Designing a nanobody against an ArnR1-like winged helix-turn-helix protein

Target, an ArnR1-like winged helix-turn-helix domain-containing protein from the TACK group: MRQSLRALCSWQAFLVAEGAKALGQSEKSYRSKLRIYFDILKAIELDGAAKPTHIMYKANLSYERLSKYLEELLASGLIQVLQNDEAKLYTLSTKGKKFVKEVEKAIRFVSAFGIEI

Starting nanobody, numbered sequentially along the chain: EVQLAESGGGLVEPGGSLRLSCAASGRISDLDRMGWGRQAPGKQRELVATIKRDGKKFYVDSVKGRFTISRDNAKNTVYLQMNSLKPEDTAVYYCNAHRRFSPESYIDSWGQGTQVTVSS

Co-folded model of the target and the binder:
């Protein structure tokens, strides 16, 4: 993988590049579910208590998609909702704060090896 | 630092009422909101009610209509009026203050807690 990839002839290097492109670029165009959860939770953390519309903006999600993920995050106990007659606010639970911290550590760790999640 | 002093917990029968008080002192100028959390046995601590600097109040569904948060700005004191108490409201109740630390971050401060027990 190391030196041998650089020593490949032009057609072998082309095939390796096309395989990496198909995996990397296609996967980078779509966020993993873990990354989407992290983006939502981070948006909530940065606001302290976040409105759905602000989460949509920060996490780049439609209302319909965000609503589904918020239900899942509520069920997992990672977030809480507080509301009044006019609005909802989302906050991180204790478990949600720990989840964000651990995922941030994992992202930093794998980024040191050139890997994205 | 924000220091929080809770009072008002106790033992009450189902259907009864309690009023919690929390006085905030210290570094209170940057408070974004104050509130109450609770921790029931075997569960994690969760926010129950919050009141923002602009006076807007927010509640979890399980206490909406039964609990009322209010604030006396002159005394830097927040109250939680708890009516129609149920056994499932049994928990240690913690005062919470949420302060902006930097443009990008907040610090939560928590009191030492006051026990509320609802039992027949």
């Amino acid at each position: 993988m190391r030196q041998s990839l650089r020593a490949l002839c032009s057609w072998q290097a082309f095939l390796v590049a096309e395989g990496a492109k198909a995996l990397g670029q296609s996967e980078k165009s779509y966020r993993s579910k873990l990354r989407i959860y992290f983006d939502i939770l981070k948006a909530i953390e940065l606001d302290g208590a976040a409105k759905p519309t602000h989460i949509m903006y920060k996490a780049n999600l439609s209302y319909e998609r965000l609503s589904k993920y918020l239900e899942e995050l509520l069920a997992s106990g990672l977030i809480q909702v507080l509301q009044n007659d006019e609005a909802k606010l989302y906050t991180l639970s204790t478990k949600g704060k720990k989840f964000v911290k651990e995922v941030e550590k994992a992202i930093r760790f794998v980024s040191a090896f050139g890997i994205e999640i | 630092e924000v220091q929080l002093a809770e009072s008002g917990g106790g033992l009450v029968e189902p259907g009864g009422s309690l009023r919690l008080s929390c006085a905030a002192s210290g570094r209170i100028s940057d408070l974004d909101r104050m509130g109450w959390g609770r921790q029931a046995p075997g569960k994690q601590r969760e926010l129950v009610a919050t009141i923002k600097r602009d006076g807007k109040k927010f509640y979890v569904d399980s206490v909406k209509g039964r609990f009322t948060i209010s604030r006396d700005n002159a005394k830097n004191t927040v109250y939680l009026q708890m009516n129609s108490l149920k056994p499932e409201d049994t928990a240690v109740y913690y005062c919470n203050a949420h302060r902006r630390f930097s443009p990008e971050s907040y610090i939560d401060s928590w009191g030492q807690g006051t026990q509320v027990t609802v039992s027949s």

All structures and binding changes described here are computational predictions, not experimental observations.

1. Q: The binder's Phe58, in CDR2, lies against target Leu82, Gln83, Asn84, Ala87 and Leu89, while Asp108, in CDR3, forms a salt bridge with target Lys97. What does Phe58Leu + Asp108Trp do? A: Computed binding goes down sharply, and the mutant cannot be placed reliably on the target. Losing either the broad ring or the charge pair could be responsible.

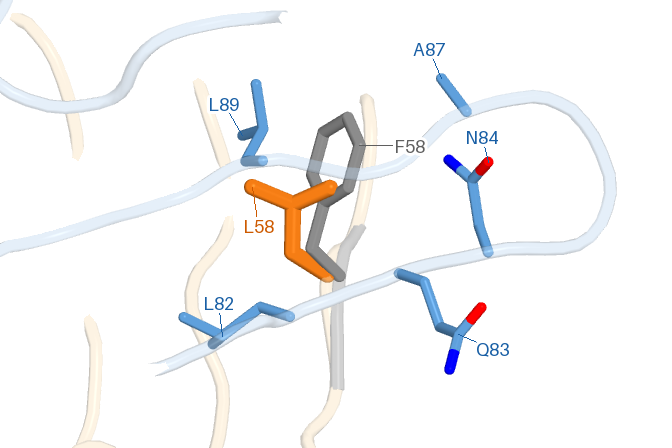
Phe58Leu beside target Leu82, Gln83, Asn84, Ala87 and Leu89, with the old side chain gray, the new one orange and target residues blue. Each close-up shows one of several predicted models, with close polar atoms joined by dashes; some don't hold up in repeat predictions, and the text doesn't count them.

2. Q: In CDR3, Glu104 grazes target Leu46, and Tyr106 rests on target Asp47 and Gly48, hydrogen bonding to the Asp47 backbone. How does Glu104Tyr + Tyr106Met fare? A: It ranks about level with the parent sequence, which is kept. Tyr104 remains peripheral, and Met106 only brushes target Glu45 through Gly48. The binder's Arg33 gains contact with target Ala49, perhaps offsetting the lost hydrogen bond.

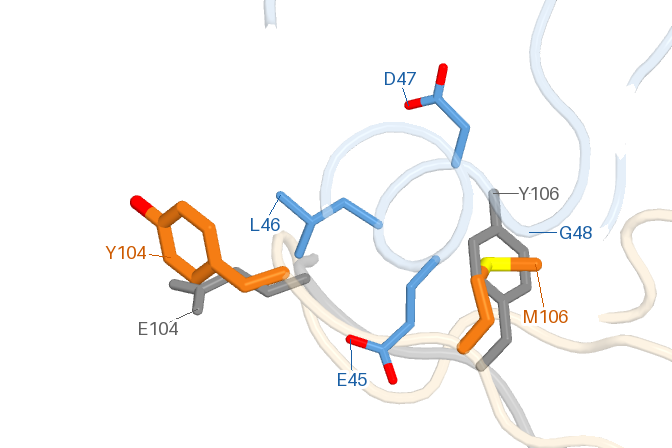
Glu104Tyr + Tyr106Met near target Glu45, Leu46, Asp47 and Gly48.

3. Q: Thr50, in CDR2, lightly touches target Leu82, part of the patch under Phe58. What follows from Thr50Asn + Phe58Leu? A: The pair is predicted to destabilize the complex severely, leaving no dependable pose. Suspicion falls on Phe58Leu, shared with mutant 1, though a polar amide may also sit poorly beside the target's leucine.

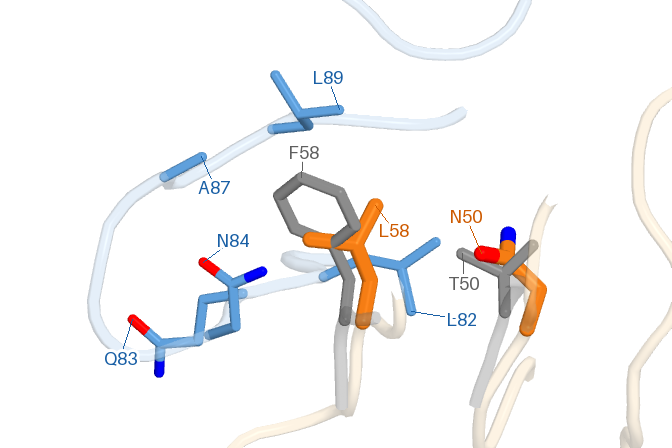
Thr50Asn + Phe58Leu by target Leu82, Gln83, Asn84, Ala87 and Leu89.

4. Q: Next to Phe58, the binder's Tyr59 makes a backbone-to-backbone hydrogen bond with target Gln83. What happens with Phe58Lys + Tyr59Lys? A: The mutant ranks far lower, and its position on the target is uncertain. Lysine has the same backbone groups, but two flexible, charged side chains probably make a poor replacement for rings beside a partly hydrophobic surface.

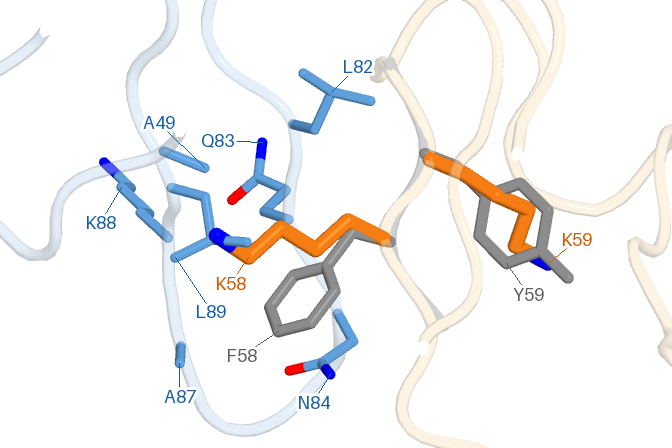
Phe58Lys + Tyr59Lys near target Leu82 through Asn84 and Ala87 through Leu89.

5. Q: Phe58Leu + Glu104Asp changes the ring on the target's Leu82 patch and shortens the acid that skims target Leu46. Where does it rank? A: Far below the parent sequence. Leu58 keeps most of the ring's neighbors but trades target Asn84 for Lys88, while Asp104 stays marginal. Since the second substitution is so mild, the likelier cause is that leucine covers the patch less well than a flat ring.

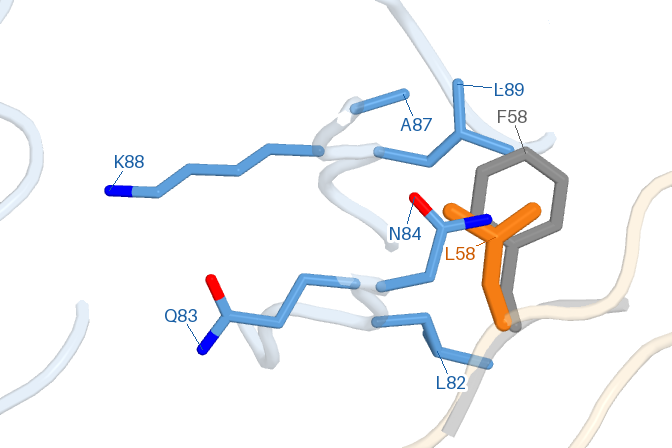
Phe58Leu among target Leu82, Gln83, Asn84, Ala87, Lys88 and Leu89.

6. Q: Phe58Ile + Tyr59Leu puts branched hydrophobic side chains on the CDR2 segment that runs along target Gln83. What is the effect? A: Computed binding drops steeply, and no trustworthy arrangement emerges. Hydrophobic character alone seems insufficient here, though the two substitutions cannot be judged separately.

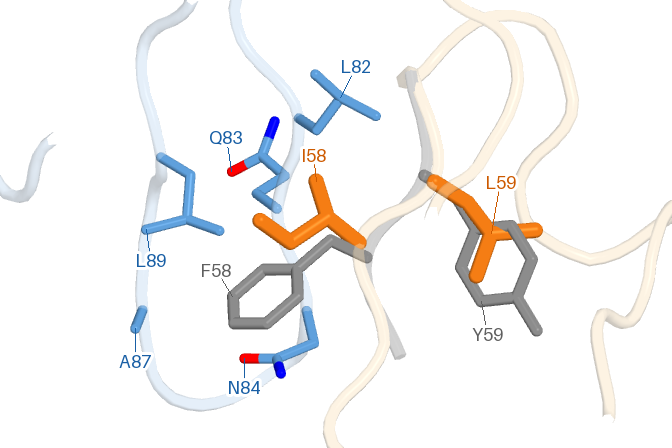
Phe58Ile + Tyr59Leu alongside target Leu82, Gln83, Asn84, Ala87 and Leu89.

7. Q: Phe58Ile + Tyr106Glu alters both the ring over target Leu82 and the ring over target Asp47 and Gly48. How does the complex respond? A: It is predicted to be strongly destabilized, with no settled pose. Beyond the loss of Phe58, a glutamate may be repelled by the target's acidic Glu45 and Asp47.

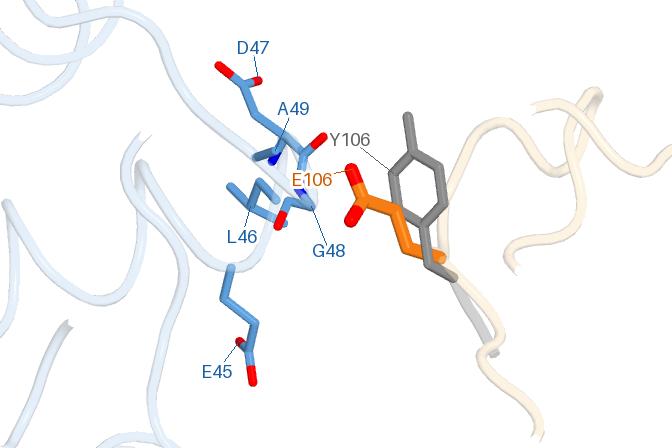
Tyr106Glu near target Glu45, Leu46, Asp47, Gly48 and Ala49.

8. Q: At those same two contact sites, what does Phe58Met + Tyr106Phe do? A: It ranks lower, though less drastically than the earlier Phe58 mutants. Met58 reaches the same target residues as the ring, perhaps because it is long and pliable. Phe106 keeps contact with target Asp47 but loses the hydrogen bond, and the binder's Arg33 loses its bond to the target's Gly48 backbone. Either substitution could account for the cost.

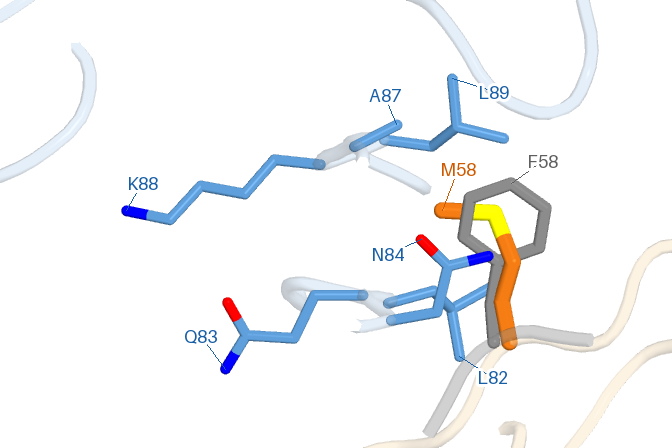
Phe58Met against target Leu82 through Asn84 and Ala87 through Leu89.

9. Q: Lys57, in CDR2, hydrogen bonds through its backbone to target Asn84, and Glu104 just reaches target Leu46. What comes of Lys57Ile + Glu104Ser? A: Computed binding falls a long way, and the mutant has no reliable placement. The original contacts do not explain this, though a β-branched isoleucine might disturb the backbone next to Phe58.

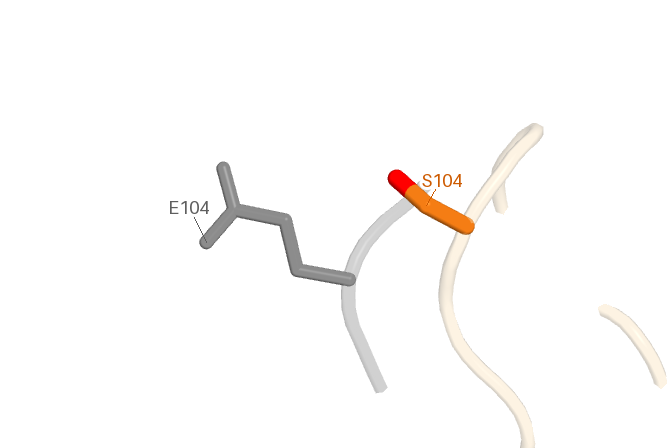
Glu104Ser, with no target residue near enough to draw.

10. Q: In CDR3, His98 makes glancing contact with target Gly48, as Glu104 does with Leu46. How does His98Trp + Glu104Tyr compare? A: Computed binding goes up, and this mutant becomes the parent sequence. Trp98 settles onto Gly48, whose lack of a side chain lets a large ring approach. The binder's Arg33 shifts its hydrogen bond to the target's Asp47 backbone, Tyr106 leaves Gly48 and bonds backbone to backbone with Leu46, and Thr50 closes on target Leu82. Tyr104 stays peripheral, so tryptophan is the likelier contributor, though it is not tested alone.

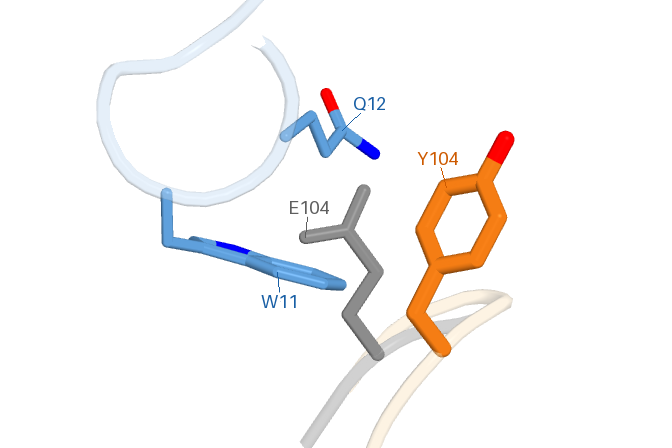
Glu104Tyr, drawn with target Trp11 and Gln12.

11. Q: Tyr106 now lies on target Asp47 and bonds to the Leu46 backbone, while Phe58 still covers the Leu82 patch. What does Phe58Leu + Tyr106Val do here? A: It is predicted to destabilize the complex greatly, and the pose becomes unreliable. The new CDR3 contacts apparently cannot make up for shrinking both rings.

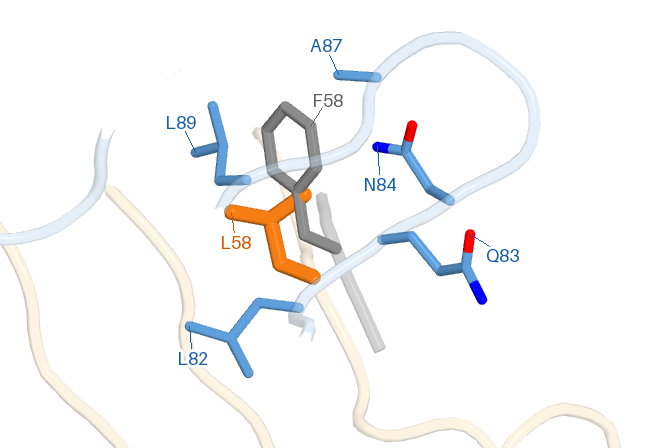
Phe58Leu next to target Leu82, Gln83, Asn84, Ala87 and Leu89.

12. Q: Arg33, in CDR1, bonds to the target's Asp47 backbone and leans on Ala49, while Ser105, in CDR3, brushes target Leu46. What about Arg33Val + Ser105Gln? A: The mutant ranks lower. Neither new side chain holds a lasting contact with the target, and the binder's Val60 replaces Thr50 against target Leu82. Valine is probably too short to reach the target's Gly48–Ala49 loop.

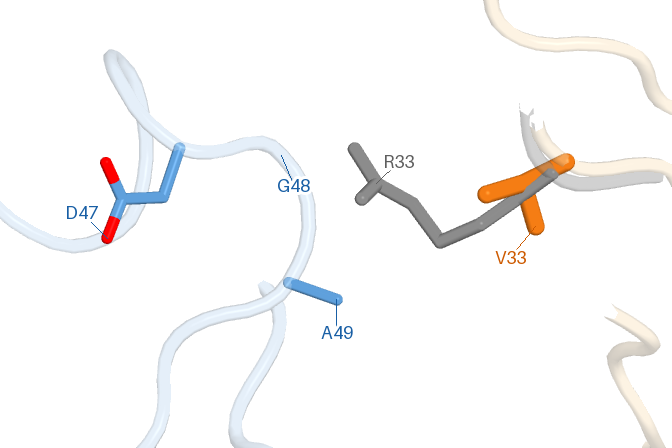
Arg33Val near target Asp47, Gly48 and Ala49.

13. Q: Phe58Asn + Tyr106Arg puts an amide at the target's Leu82 patch and a positive charge near its Asp47. What is the result? A: Computed binding goes down heavily, with no credible pose. Small, polar asparagine is probably a poor cover for the target's leucines, and any attraction between arginine and Asp47 does not compensate.

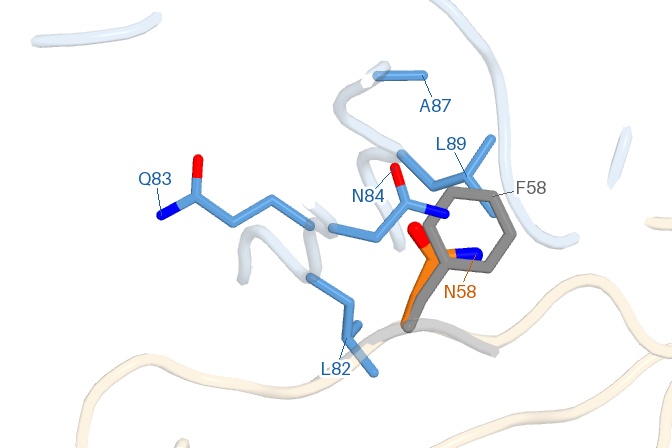
Phe58Asn beside target Leu82, Gln83, Asn84, Ala87 and Leu89.

14. Q: Tyr59 pairs through its backbone with target Gln83, and Phe101, in CDR3, has no persistent target contact. How does Tyr59Phe + Phe101Leu fare? A: The pair is predicted to stabilize the complex, and both substitutions join the parent sequence. Phe59 keeps the backbone bond, and Leu101 remains off the target. Elsewhere, the binder's Arg100 gains a salt bridge with target Asp47 and a hydrogen bond to the Leu46 backbone, and Trp98 extends onto Asp47. Tyr106 gives up its hold on those residues, and Thr50 loosens from target Leu82. The benefit may therefore be indirect, through a rearranged CDR3.

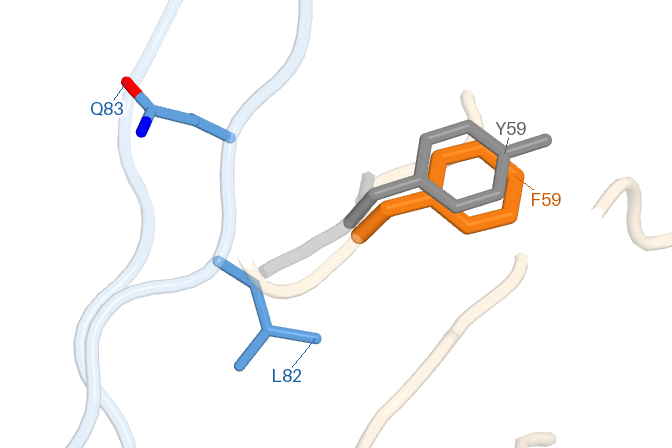
Tyr59Phe beside target Leu82 and Gln83.

15. Q: Arg33 now rests on target Gly48 and Ala49, bonding to the Gly48 backbone, and Lys52, in CDR2, grazes target Leu89. What does Arg33Leu + Lys52Leu do? A: It ranks higher and becomes the parent sequence. Leu33 stays against Gly48 and Ala49 without the hydrogen bond, a reach that valine lacked, and Leu52 fits against Leu89. The binder's Gln44 loses a bond to the target's Gly77 backbone. Replacing charges with leucines plausibly suits these nonpolar spots, but the contribution of each is unknown.

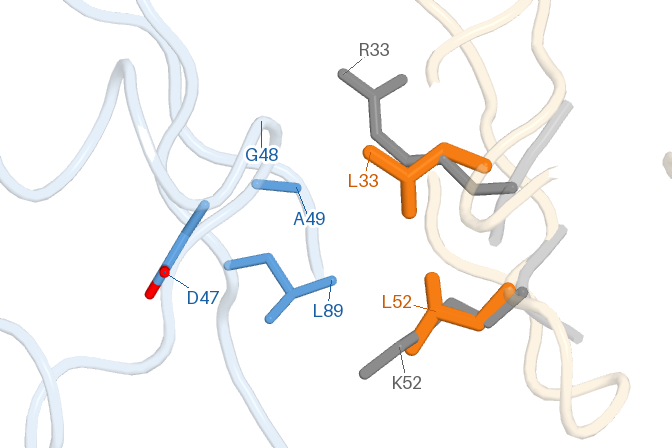
Arg33Leu + Lys52Leu with target Asp47, Gly48, Ala49 and Leu89.

16. Q: Lys57 bonds through its backbone to target Asn84, and Pro103, in CDR3, skims target Leu46. What follows from Lys57Arg + Pro103Val? A: Computed binding is essentially unchanged, so the parent sequence stays. Arg57 keeps the bond, and Val103 is as marginal as proline. The binder's Arg100 comes near the like-charged target Lys58, with no clear net cost.

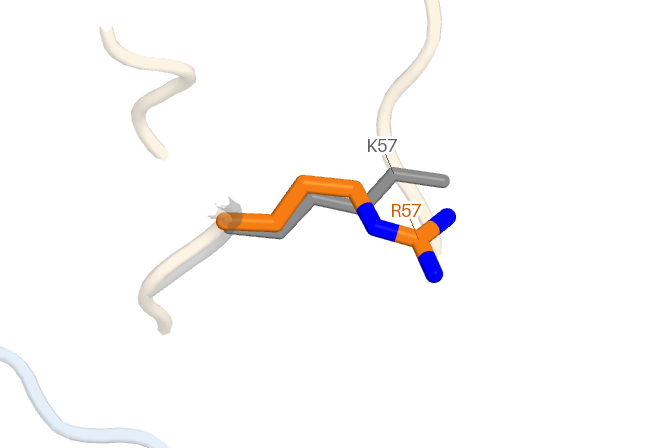
Lys57Arg, with no target residue within drawing range.

The best design is mutant 15, which carries Arg33Leu + Lys52Leu + Tyr59Phe + His98Trp + Phe101Leu + Glu104Tyr. It ranks far higher than the start and has a confidently predicted interface.

Its sequence: EVQLAESGGGLVEPGGSLRLSCAASGRISDLDLMGWGRQAPGKQRELVATILRDGKKFFVDSVKGRFTISRDNAKNTVYLQMNSLKPEDTAVYYCNAWRRLSPYSYIDSWGQGTQVTVSS

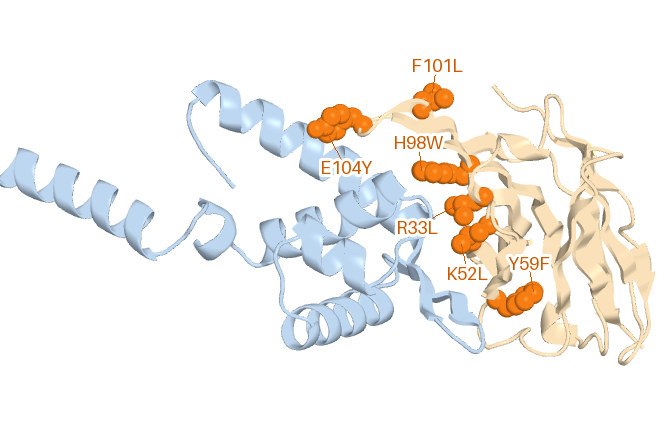
The whole final complex, with the target pale blue, the binder pale orange and the side chains that differ from the start as orange spheres.

Along the target's strands, the predictions favor phenylalanine at binder position 58, covering target Leu82 through Asn84, Ala87 and Leu89. Every mutant replacing it ranks lower, the one with methionine least so, although each also carries another substitution. Around this ring, binder Leu47, Thr50 and Val60 meet target Leu82, and Leu52 meets Leu89. The backbones of binder residues 47, 57 and 59 bond to target Gln80, Asn84 and Gln83 respectively. Lysine or arginine suits position 57, and an aromatic ring suits 59.

At the target's Glu45–Ala49 stretch, the predictions favor tryptophan at binder position 98 and leucine at 33 over the exposed loop, with Arg100 pairing with target Asp47. Tyr106 bonds to target Glu45, though it appears more replaceable than Phe58. Salt bridges from binder Lys64 to target Asp85 and from binder Asp108 to target Lys97 add to the interface, as does Gln44 against target Thr94 and Lys95.

The predictions argue against aliphatic, polar or charged replacements for Phe58 and against a side chain as short as valine at 33. They also suggest caution with isoleucine at 57 and with an acidic side chain facing the target's Glu45 and Asp47.